Q: Which surface of the target does the binder cover? The target is a plasmid stabilization protein from Candidatus Uhrbacteria: MASRLAVAPLALRDTLAIARYIARDNPDAAVSFITALETTGHALAEMSEMGRRLAFQHPALHNVRHMRVSRAFSAYLIFYRPVHKGVEMIRVLHGARDFPSLFKTER

The starting binder is a nanobody, numbered sequentially along its chain: EVQLQASGGGLVQPGGSLRLSCAASGISLSSYITSWYRQAPGKQREVVATIFAIGVPLYQDSVEGRFTISRDMAKNTVYLQMNSLKPEDTAVYFCNARLSRNDREQYWGQGTQVTVSS

In silico complex, binder last:
Amino acid sequence: MASRLAVAPLALRDTLAIARYIARDNPDAAVSFITALETTGHALAEMSEMGRRLAFQHPALHNVRHMRVSRAFSAYLIFYRPVHKGVEMIRVLHGARDFPSLFKTER
Amino acid sequence: EVQLQASGGGLVQPGGSLRLSCAASGISLSSYITSWYRQAPGKQREVVATIFAIGVPLYQDSVEGRFTISRDMAKNTVYLQMNSLKPEDTAVYFCNARLSRNDREQYWGQGTQVTVSS
Repeated sequence: MASRLAVAPLALRDTLAIARYIARDNPDAAVSFITALETTGHALAEMSEMGRRLAFQHPALHNVRHMRVSRAFSAYLIFYRPVHKGVEMIRVLHGARDFPSLFKTER
Repeated sequence: EVQLQASGGGLVQPGGSLRLSCAASGISLSSYITSWYRQAPGKQREVVATIFAIGVPLYQDSVEGRFTISRDMAKNTVYLQMNSLKPEDTAVYFCNARLSRNDREQYWGQGTQVTVSS
């Protein structure tokens, strides 16, 4: 039975924004970024405990973990939570961002 | 044997429309990241549009708003709808499929010529 990789709306928006940013300099690198993101996401769907728990508390982020995107894109983090037989990606963010600030407006 | 068959190219006037198709056999496109590339004479091949296995589309700036990538999983086919065509869109168009679970696996289709001229 294949594990499920779900993508929340904000994670899709994050992904598109990052891919567009990369594509301004190198369109092929943008394709490679999304490829690495999906490869990492499928690996997490099979082993949801691989990522690290958050170092801060936030009411909307209960049971959230994060993992670096693979290959050349390890500056980016996938934030996710376990779901039935898989994971849901909730955000994709650059590792230098202020994570607590970015999650304050989640609805 | 895996094959990607691109078709739908042709000669069209500026402002016209074409729809490219890339039919796959030997793989299920639902597990693949699918892209359209183009190559004009004397230029390097460039990615035009990509649809990811999770269904997210991404477009080159010069075609966004004019081109639409889509999939029909019942037909195992990816499409590129090209509207408001410009002479600058003249190129050979290629489709590419790359496995989303393991990005070492990829395939290329043969090109289909798109010519936009008055």

A: The site is mostly helical, with some strand and loop at its edges. All structures and outcomes here are computed predictions, untested by experiment.

Q: Does mutating the binder's Phe52 to Glu, in CDR2, undermine binding?

A: The starting design has no reliable pose, so Phe52 has no known contacts. The prediction is yes, it does. The variant has no reliable pose either, leaving the cause open.

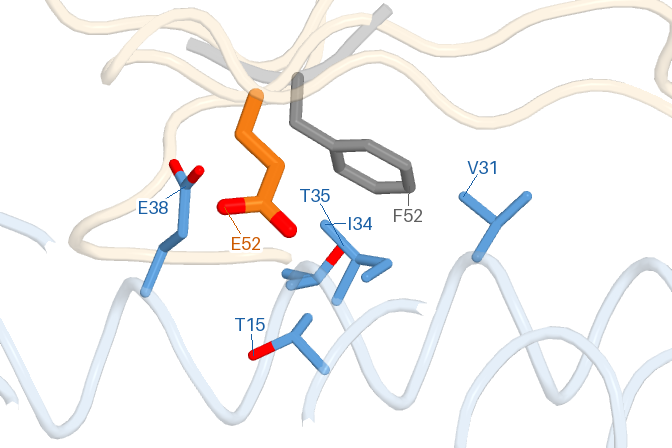
Phe52 to Glu near target Ile34, Thr35 and Glu38, with the old side chain gray, the new one orange and target residues blue. In every panel, a dashed line is a polar contact in that particular model; the text goes by what most predictions agree on, which may be fewer bonds.

Q: Are Ile33 to Glu in CDR1, Thr50 to Ile and Phe52 to Met in CDR2, and Arg98 to Gln in CDR3 together likely to strengthen binding?

A: None has established contacts. No, they probably weaken it. The pose stays uncertain, and no single mutation can be blamed.

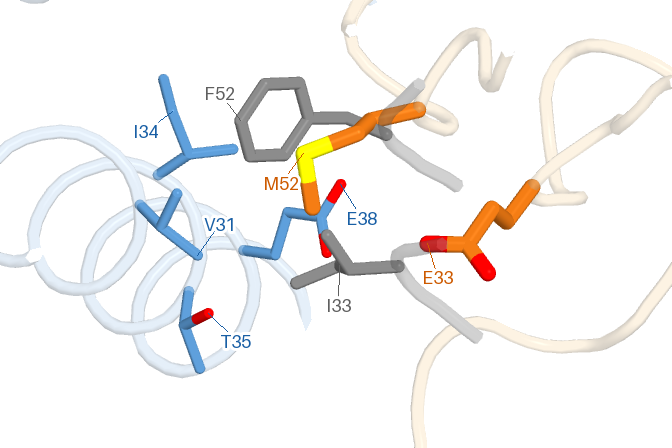
Phe52 to Met and Ile33 to Glu, near target Val31, Thr35 and Glu38.

Q: Is Phe52 to Ile tolerated without loss of affinity?

A: No, predicted affinity is lost. The side chain stays hydrophobic, but without a dependable pose there are no contacts to explain the drop.

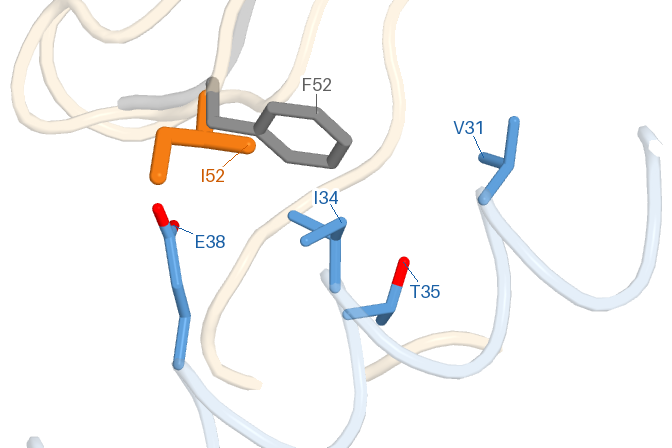
Phe52 to Ile, near target Ile34 and Glu38.

Q: Does Arg101 to Phe, in CDR3, reduce binding?

A: The arginine's partners are unknown at this stage. Yes, modelled binding falls. An aromatic ring replaces a positive charge, and the binder still finds no settled position.

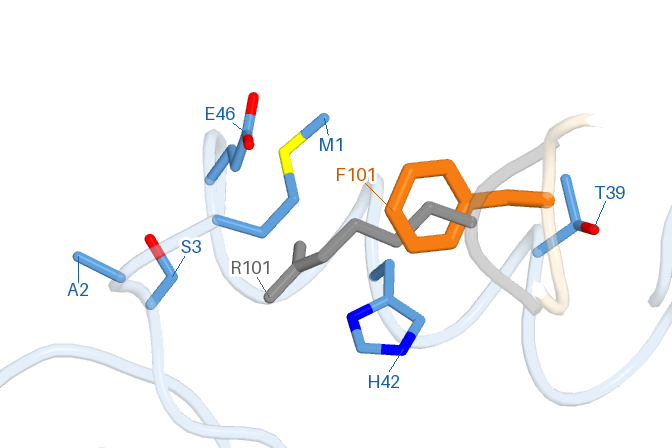
Arg101 to Phe, near target His42 and Glu46.

Q: What effect does Phe52 to His have?

A: Predicted affinity decreases. This more polar ring also leaves the pose unresolved.

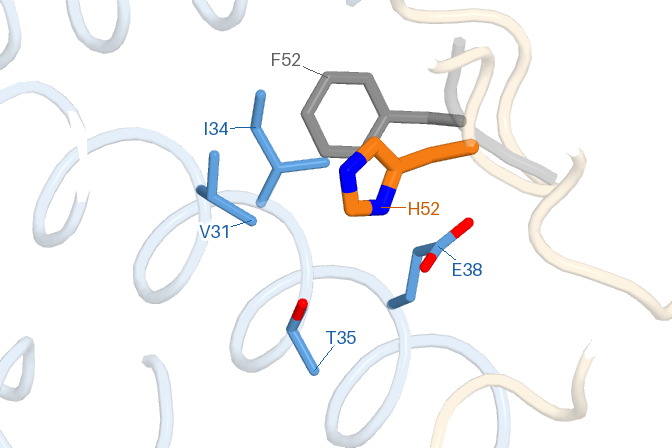
Phe52 to His, near target Thr35 and Glu38.

Q: Does Ile54 to Leu, in CDR2, undermine the interaction?

A: Ile54 cannot be placed with confidence. No, the variant is predicted to keep pace. The two side chains are chemically alike and the pose remains uncertain, so the starting design stays the reference for comparison.

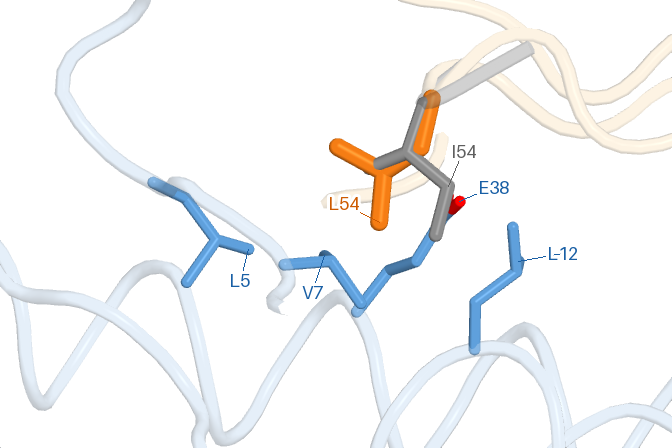
Ile54 to Leu, near target Val7, Leu12 and Glu38.

Q: Is combining Phe52 to Gln, Leu58 to Ser, Ser100 to Asn and Arg101 to Glu likely to strengthen binding?

A: These CDR2 and CDR3 residues have no trustworthy contacts in the reference. No, the set probably weakens it. No clear pose emerges, and the effects cannot be separated.

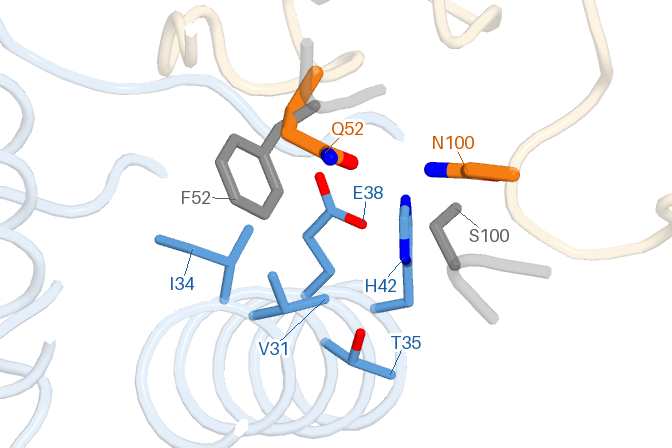
Phe52 to Gln and Ser100 to Asn, near target Glu38 and His42.

Q: Is Phe52 to Ser tolerated?

A: Yes, and predicted affinity even improves. A confident pose appears, with Ser52 hydrogen bonding to the target's Glu38. A small hydroxyl-bearing side chain probably fits beside that carboxylate where the larger residues tried do not. This variant becomes the reference.

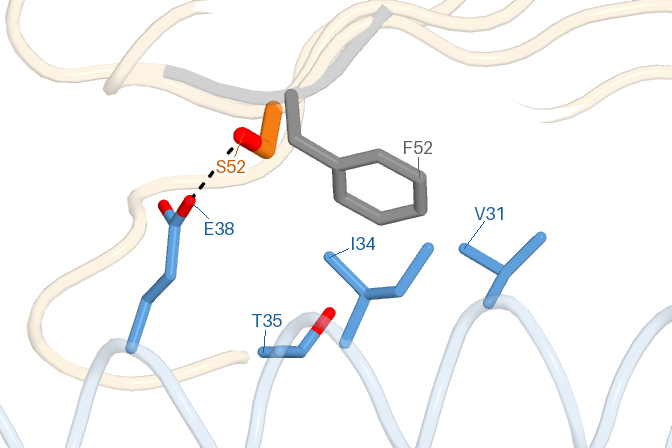
Phe52 to Ser, near target Ile34, Thr35 and Glu38.

Q: Does Asp103 to Ala, in CDR3, reduce binding?

A: Asp103 rests against the target's Thr35 and forms a salt bridge with its Arg71. No, predicted binding increases, and the mutation is kept. Ala103 only grazes Thr35, the salt bridge is gone, and the binder's Val56 leaves target Leu12. Those losses do not explain a gain, though holding a charge against Thr35 may cost more than the bridge repays.

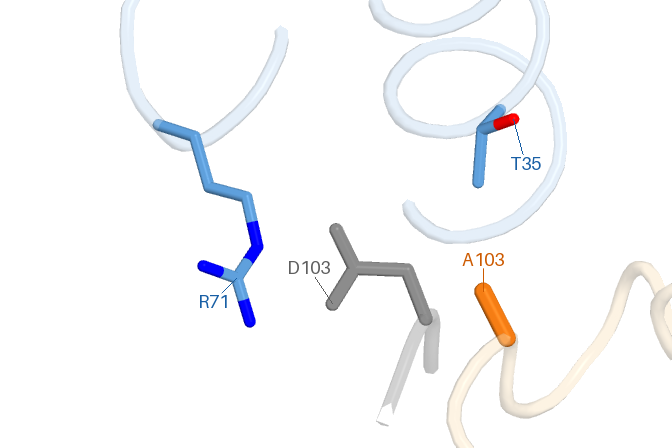
Asp103 to Ala, near target Thr35 and Arg71.

Q: How does Arg101 to Tyr affect affinity?

A: Arg101 now stacks against and hydrogen bonds to the target's His42, and makes a salt bridge with its Glu46. Computed affinity decreases sharply. The pose becomes unreliable, suggesting that this reference depends on the arginine's polar contacts.

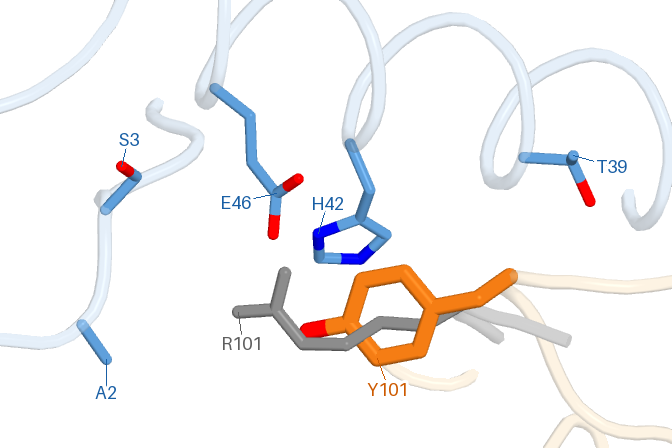
Arg101 to Tyr, near target His42 and Glu46.

Q: Does combining Ala53 to Met, Pro57 to Ala, Arg101 to Tyr and Asn102 to Asp undermine what the reference does well?

A: In CDR2, Ala53's backbone hydrogen bonds to target Glu38, and Pro57 brushes target Leu16. In CDR3, Arg101 holds His42 and Glu46, while Asn102 has no steady partner. No, the set is predicted to build on the reference, and all four are carried forward.

Met53 and Ala57 keep their predecessors' contacts, Tyr101 lies against His42 without the polar bonds, and Asp102 lightly touches target Thr39. The binder's Ala103 settles onto Thr35, while its Ile33 and Leu58 lose target Ile34 and Ala30, respectively. Since tyrosine alone does badly, its companions presumably compensate, but none can be credited individually.

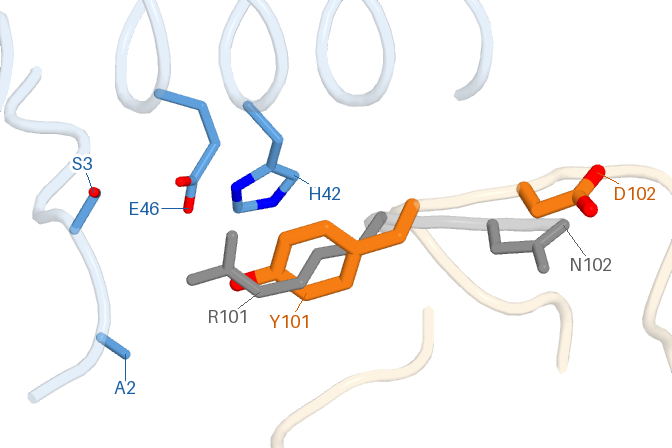
Arg101 to Tyr and Asn102 to Asp, near target His42 and Glu46.

Q: Is Val56 to Pro, in CDR2, likely to strengthen binding?

A: Val56 sits against the target's Thr15. No, it probably weakens it greatly. Pro56 lies on target Leu12 and Leu16 instead, the binder's Ile54 reaches Leu37, and its Ser100 trades a hydrogen bond with His42 for one with Glu38. Proline's rigid backbone may reshape the loop and shift the whole binder, at a cost the new contacts cannot cover.

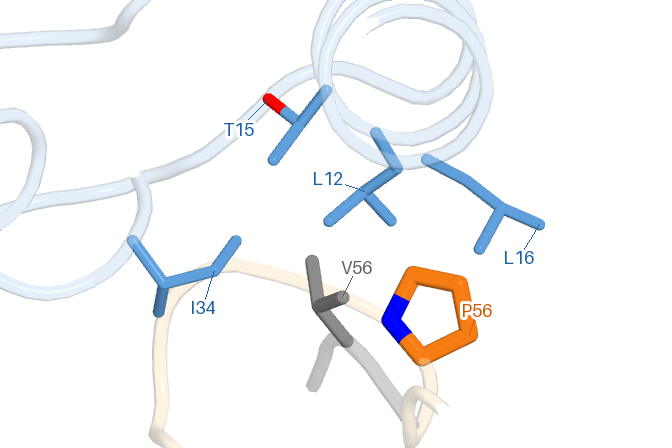
Val56 to Pro, near target Leu12, Thr15 and Leu16.

Q: Is the binder's Thr34 to Val, in CDR1, tolerated?

A: Thr34 makes no lasting contact with the target. Yes, and modelled affinity even improves, making this the new reference. Val34 makes none either, so contacts offer no explanation. Replacing a hydroxyl with a methyl might improve the nanobody's internal packing.

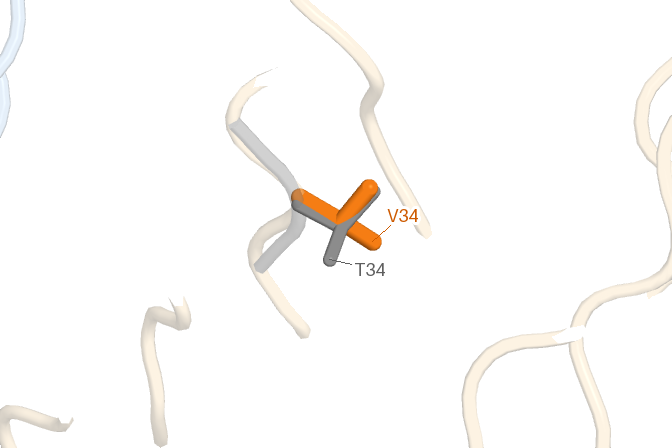
Thr34 to Val, with no target residue close enough to be drawn.

Q: Does Thr50 to Ser, in CDR2, reduce binding?

A: Thr50 only skims the target's Val31. Yes, predicted binding drops steeply, and the confident pose disappears. So light a contact hardly accounts for that, but the lost methyl may support the binder's shape beside Val31.

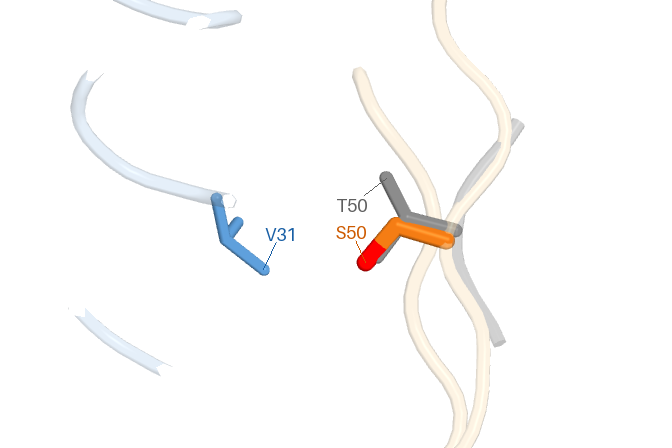
Thr50 to Ser, near target Val31.

Q: What does Ser100 to Asn, in CDR3, do on its own?

A: Ser100 makes backbone hydrogen bonds with the target's Thr39 and also hydrogen bonds to its His42. Predicted affinity decreases. Asn100 keeps these bonds, but the binder's Met53 loses its packing against His42. The larger amide may crowd that spot.

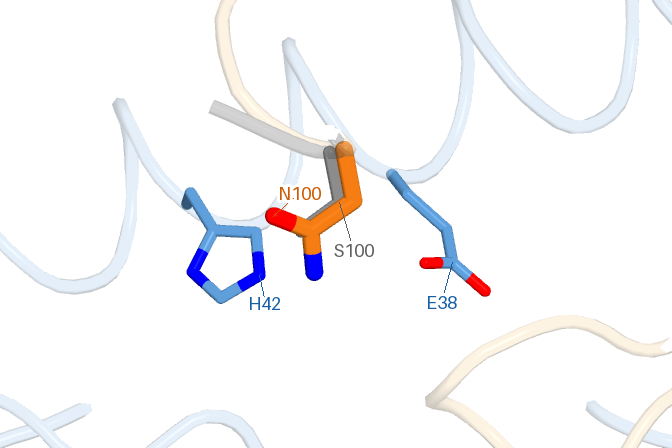
Ser100 to Asn, near target Glu38 and His42.

Q: Does Ala103 to Asn undermine the reference?

A: Ala103 nestles against the target's Thr35. Yes, it undermines predicted binding. Asn103 still meets Thr35, but Met53 again comes off His42. With both aspartate and asparagine faring worse than alanine, this position seems to prefer something small and nonpolar.

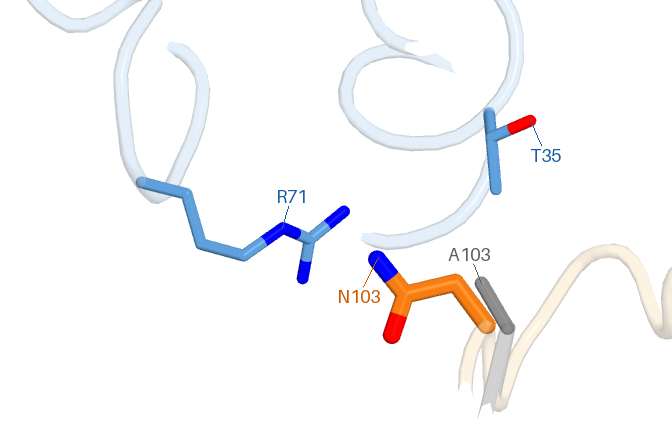
Ala103 to Asn, near target Thr35 and Arg71.

Q: Is Ser35 to Asn, in the binder's CDR1, likely to strengthen binding?

A: Ser35 is in marginal contact with the target's Val31. No, it probably weakens it. Asn35 touches Val31 just as lightly, and the contact between Met53 and His42 is lost. Extra bulk may nudge the binder out of position.

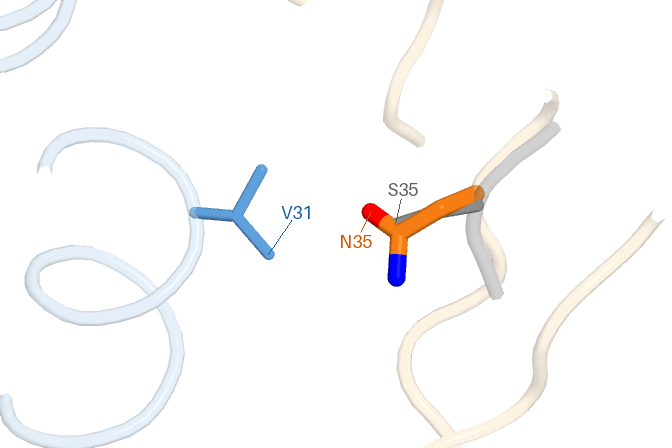
Ser35 to Asn, near target Val31.

Q: Is Leu58 to Thr, in CDR2, tolerated?

A: Leu58 packs against the target's Ala19, Arg20 and Ile34. No, predicted affinity falls heavily. Thr58 retains only Ala19, while the binder's framework residue Val47 gains target Asp28. Threonine is probably too short and polar to span the two helices as leucine does.

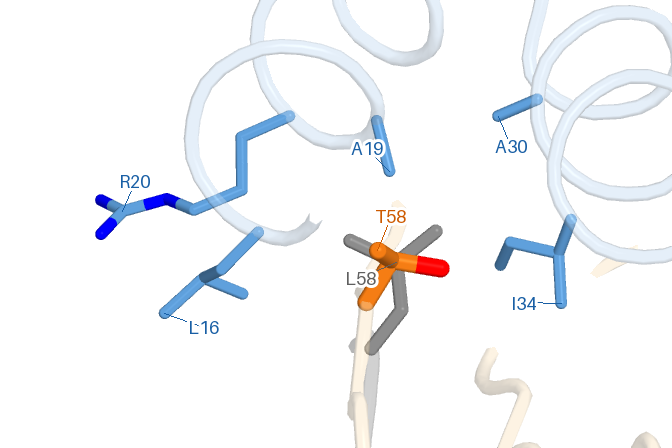
Leu58 to Thr, near target Ala19, Arg20 and Ile34.

Q: Does Arg104 to Asn, in CDR3, reduce binding?

A: Arg104 makes glancing contact with the target's Arg71. No, predicted binding holds. Asn104 has no steady partner, and the binder's Arg98 picks up target Val31. The position appears peripheral, and the reference is unchanged.

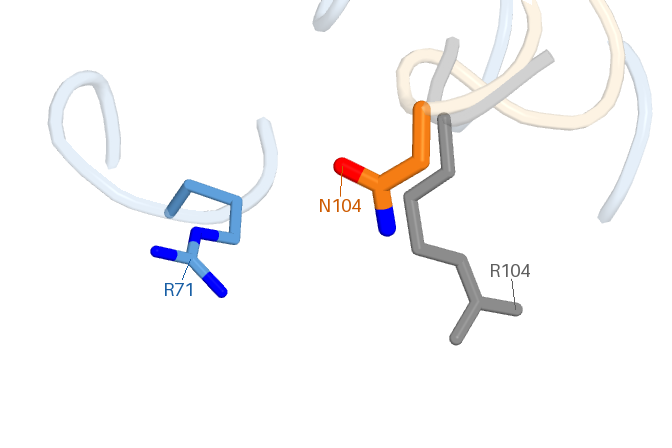
Arg104 to Asn, near target Arg71.

Q: Which design comes out best?

A: The variant that adds Thr34 to Val, which also carries Ser52, Met53, Ala57, Tyr101, Asp102 and Ala103. It has a confident interface and is predicted to bind far better than the start.

Its sequence is: EVQLQASGGGLVQPGGSLRLSCAASGISLSSYIVSWYRQAPGKQREVVATISMIGVALYQDSVEGRFTISRDMAKNTVYLQMNSLKPEDTAVYFCNARLSYDAREQYWGQGTQVTVSS

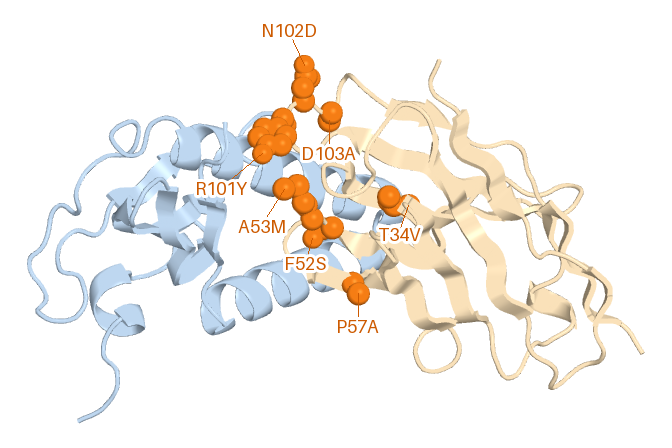
The whole final complex, with the target pale blue, the binder pale orange and side chains that differ from the start as orange spheres.

Q: What does this target want from a binder?

A: The predictions favor hydrogen bonds to the target's Glu38, Thr39 and His42, beside a hydrophobic patch. Glu38 is engaged by a small serine at binder position 52 and by the backbones of Met53 and Ile54. The binder's Ser100 bonds to Thr39 and His42, while its Met53 and Tyr101 pack against His42.

Nonpolar side chains are favored over the patch: the binder's Ile54 on target Val7 and Leu12, Val56 on Thr15 and Leu16, and Leu58 on Ala19, Arg20 and Ile34. The binder's Ile33 and a small Ala103 cover Thr35. From the framework, Val47 meets target Pro27 and Val31, and Glu64 forms a salt bridge with Arg20, though neither is varied.

The predictions also favor valine at binder position 34 and threonine at 50, despite little or no contact. They argue against large residues at 52, proline at 56, a short polar residue at 58, asparagine at 35, 100 or 103, and tyrosine at 101 without its accompanying mutations.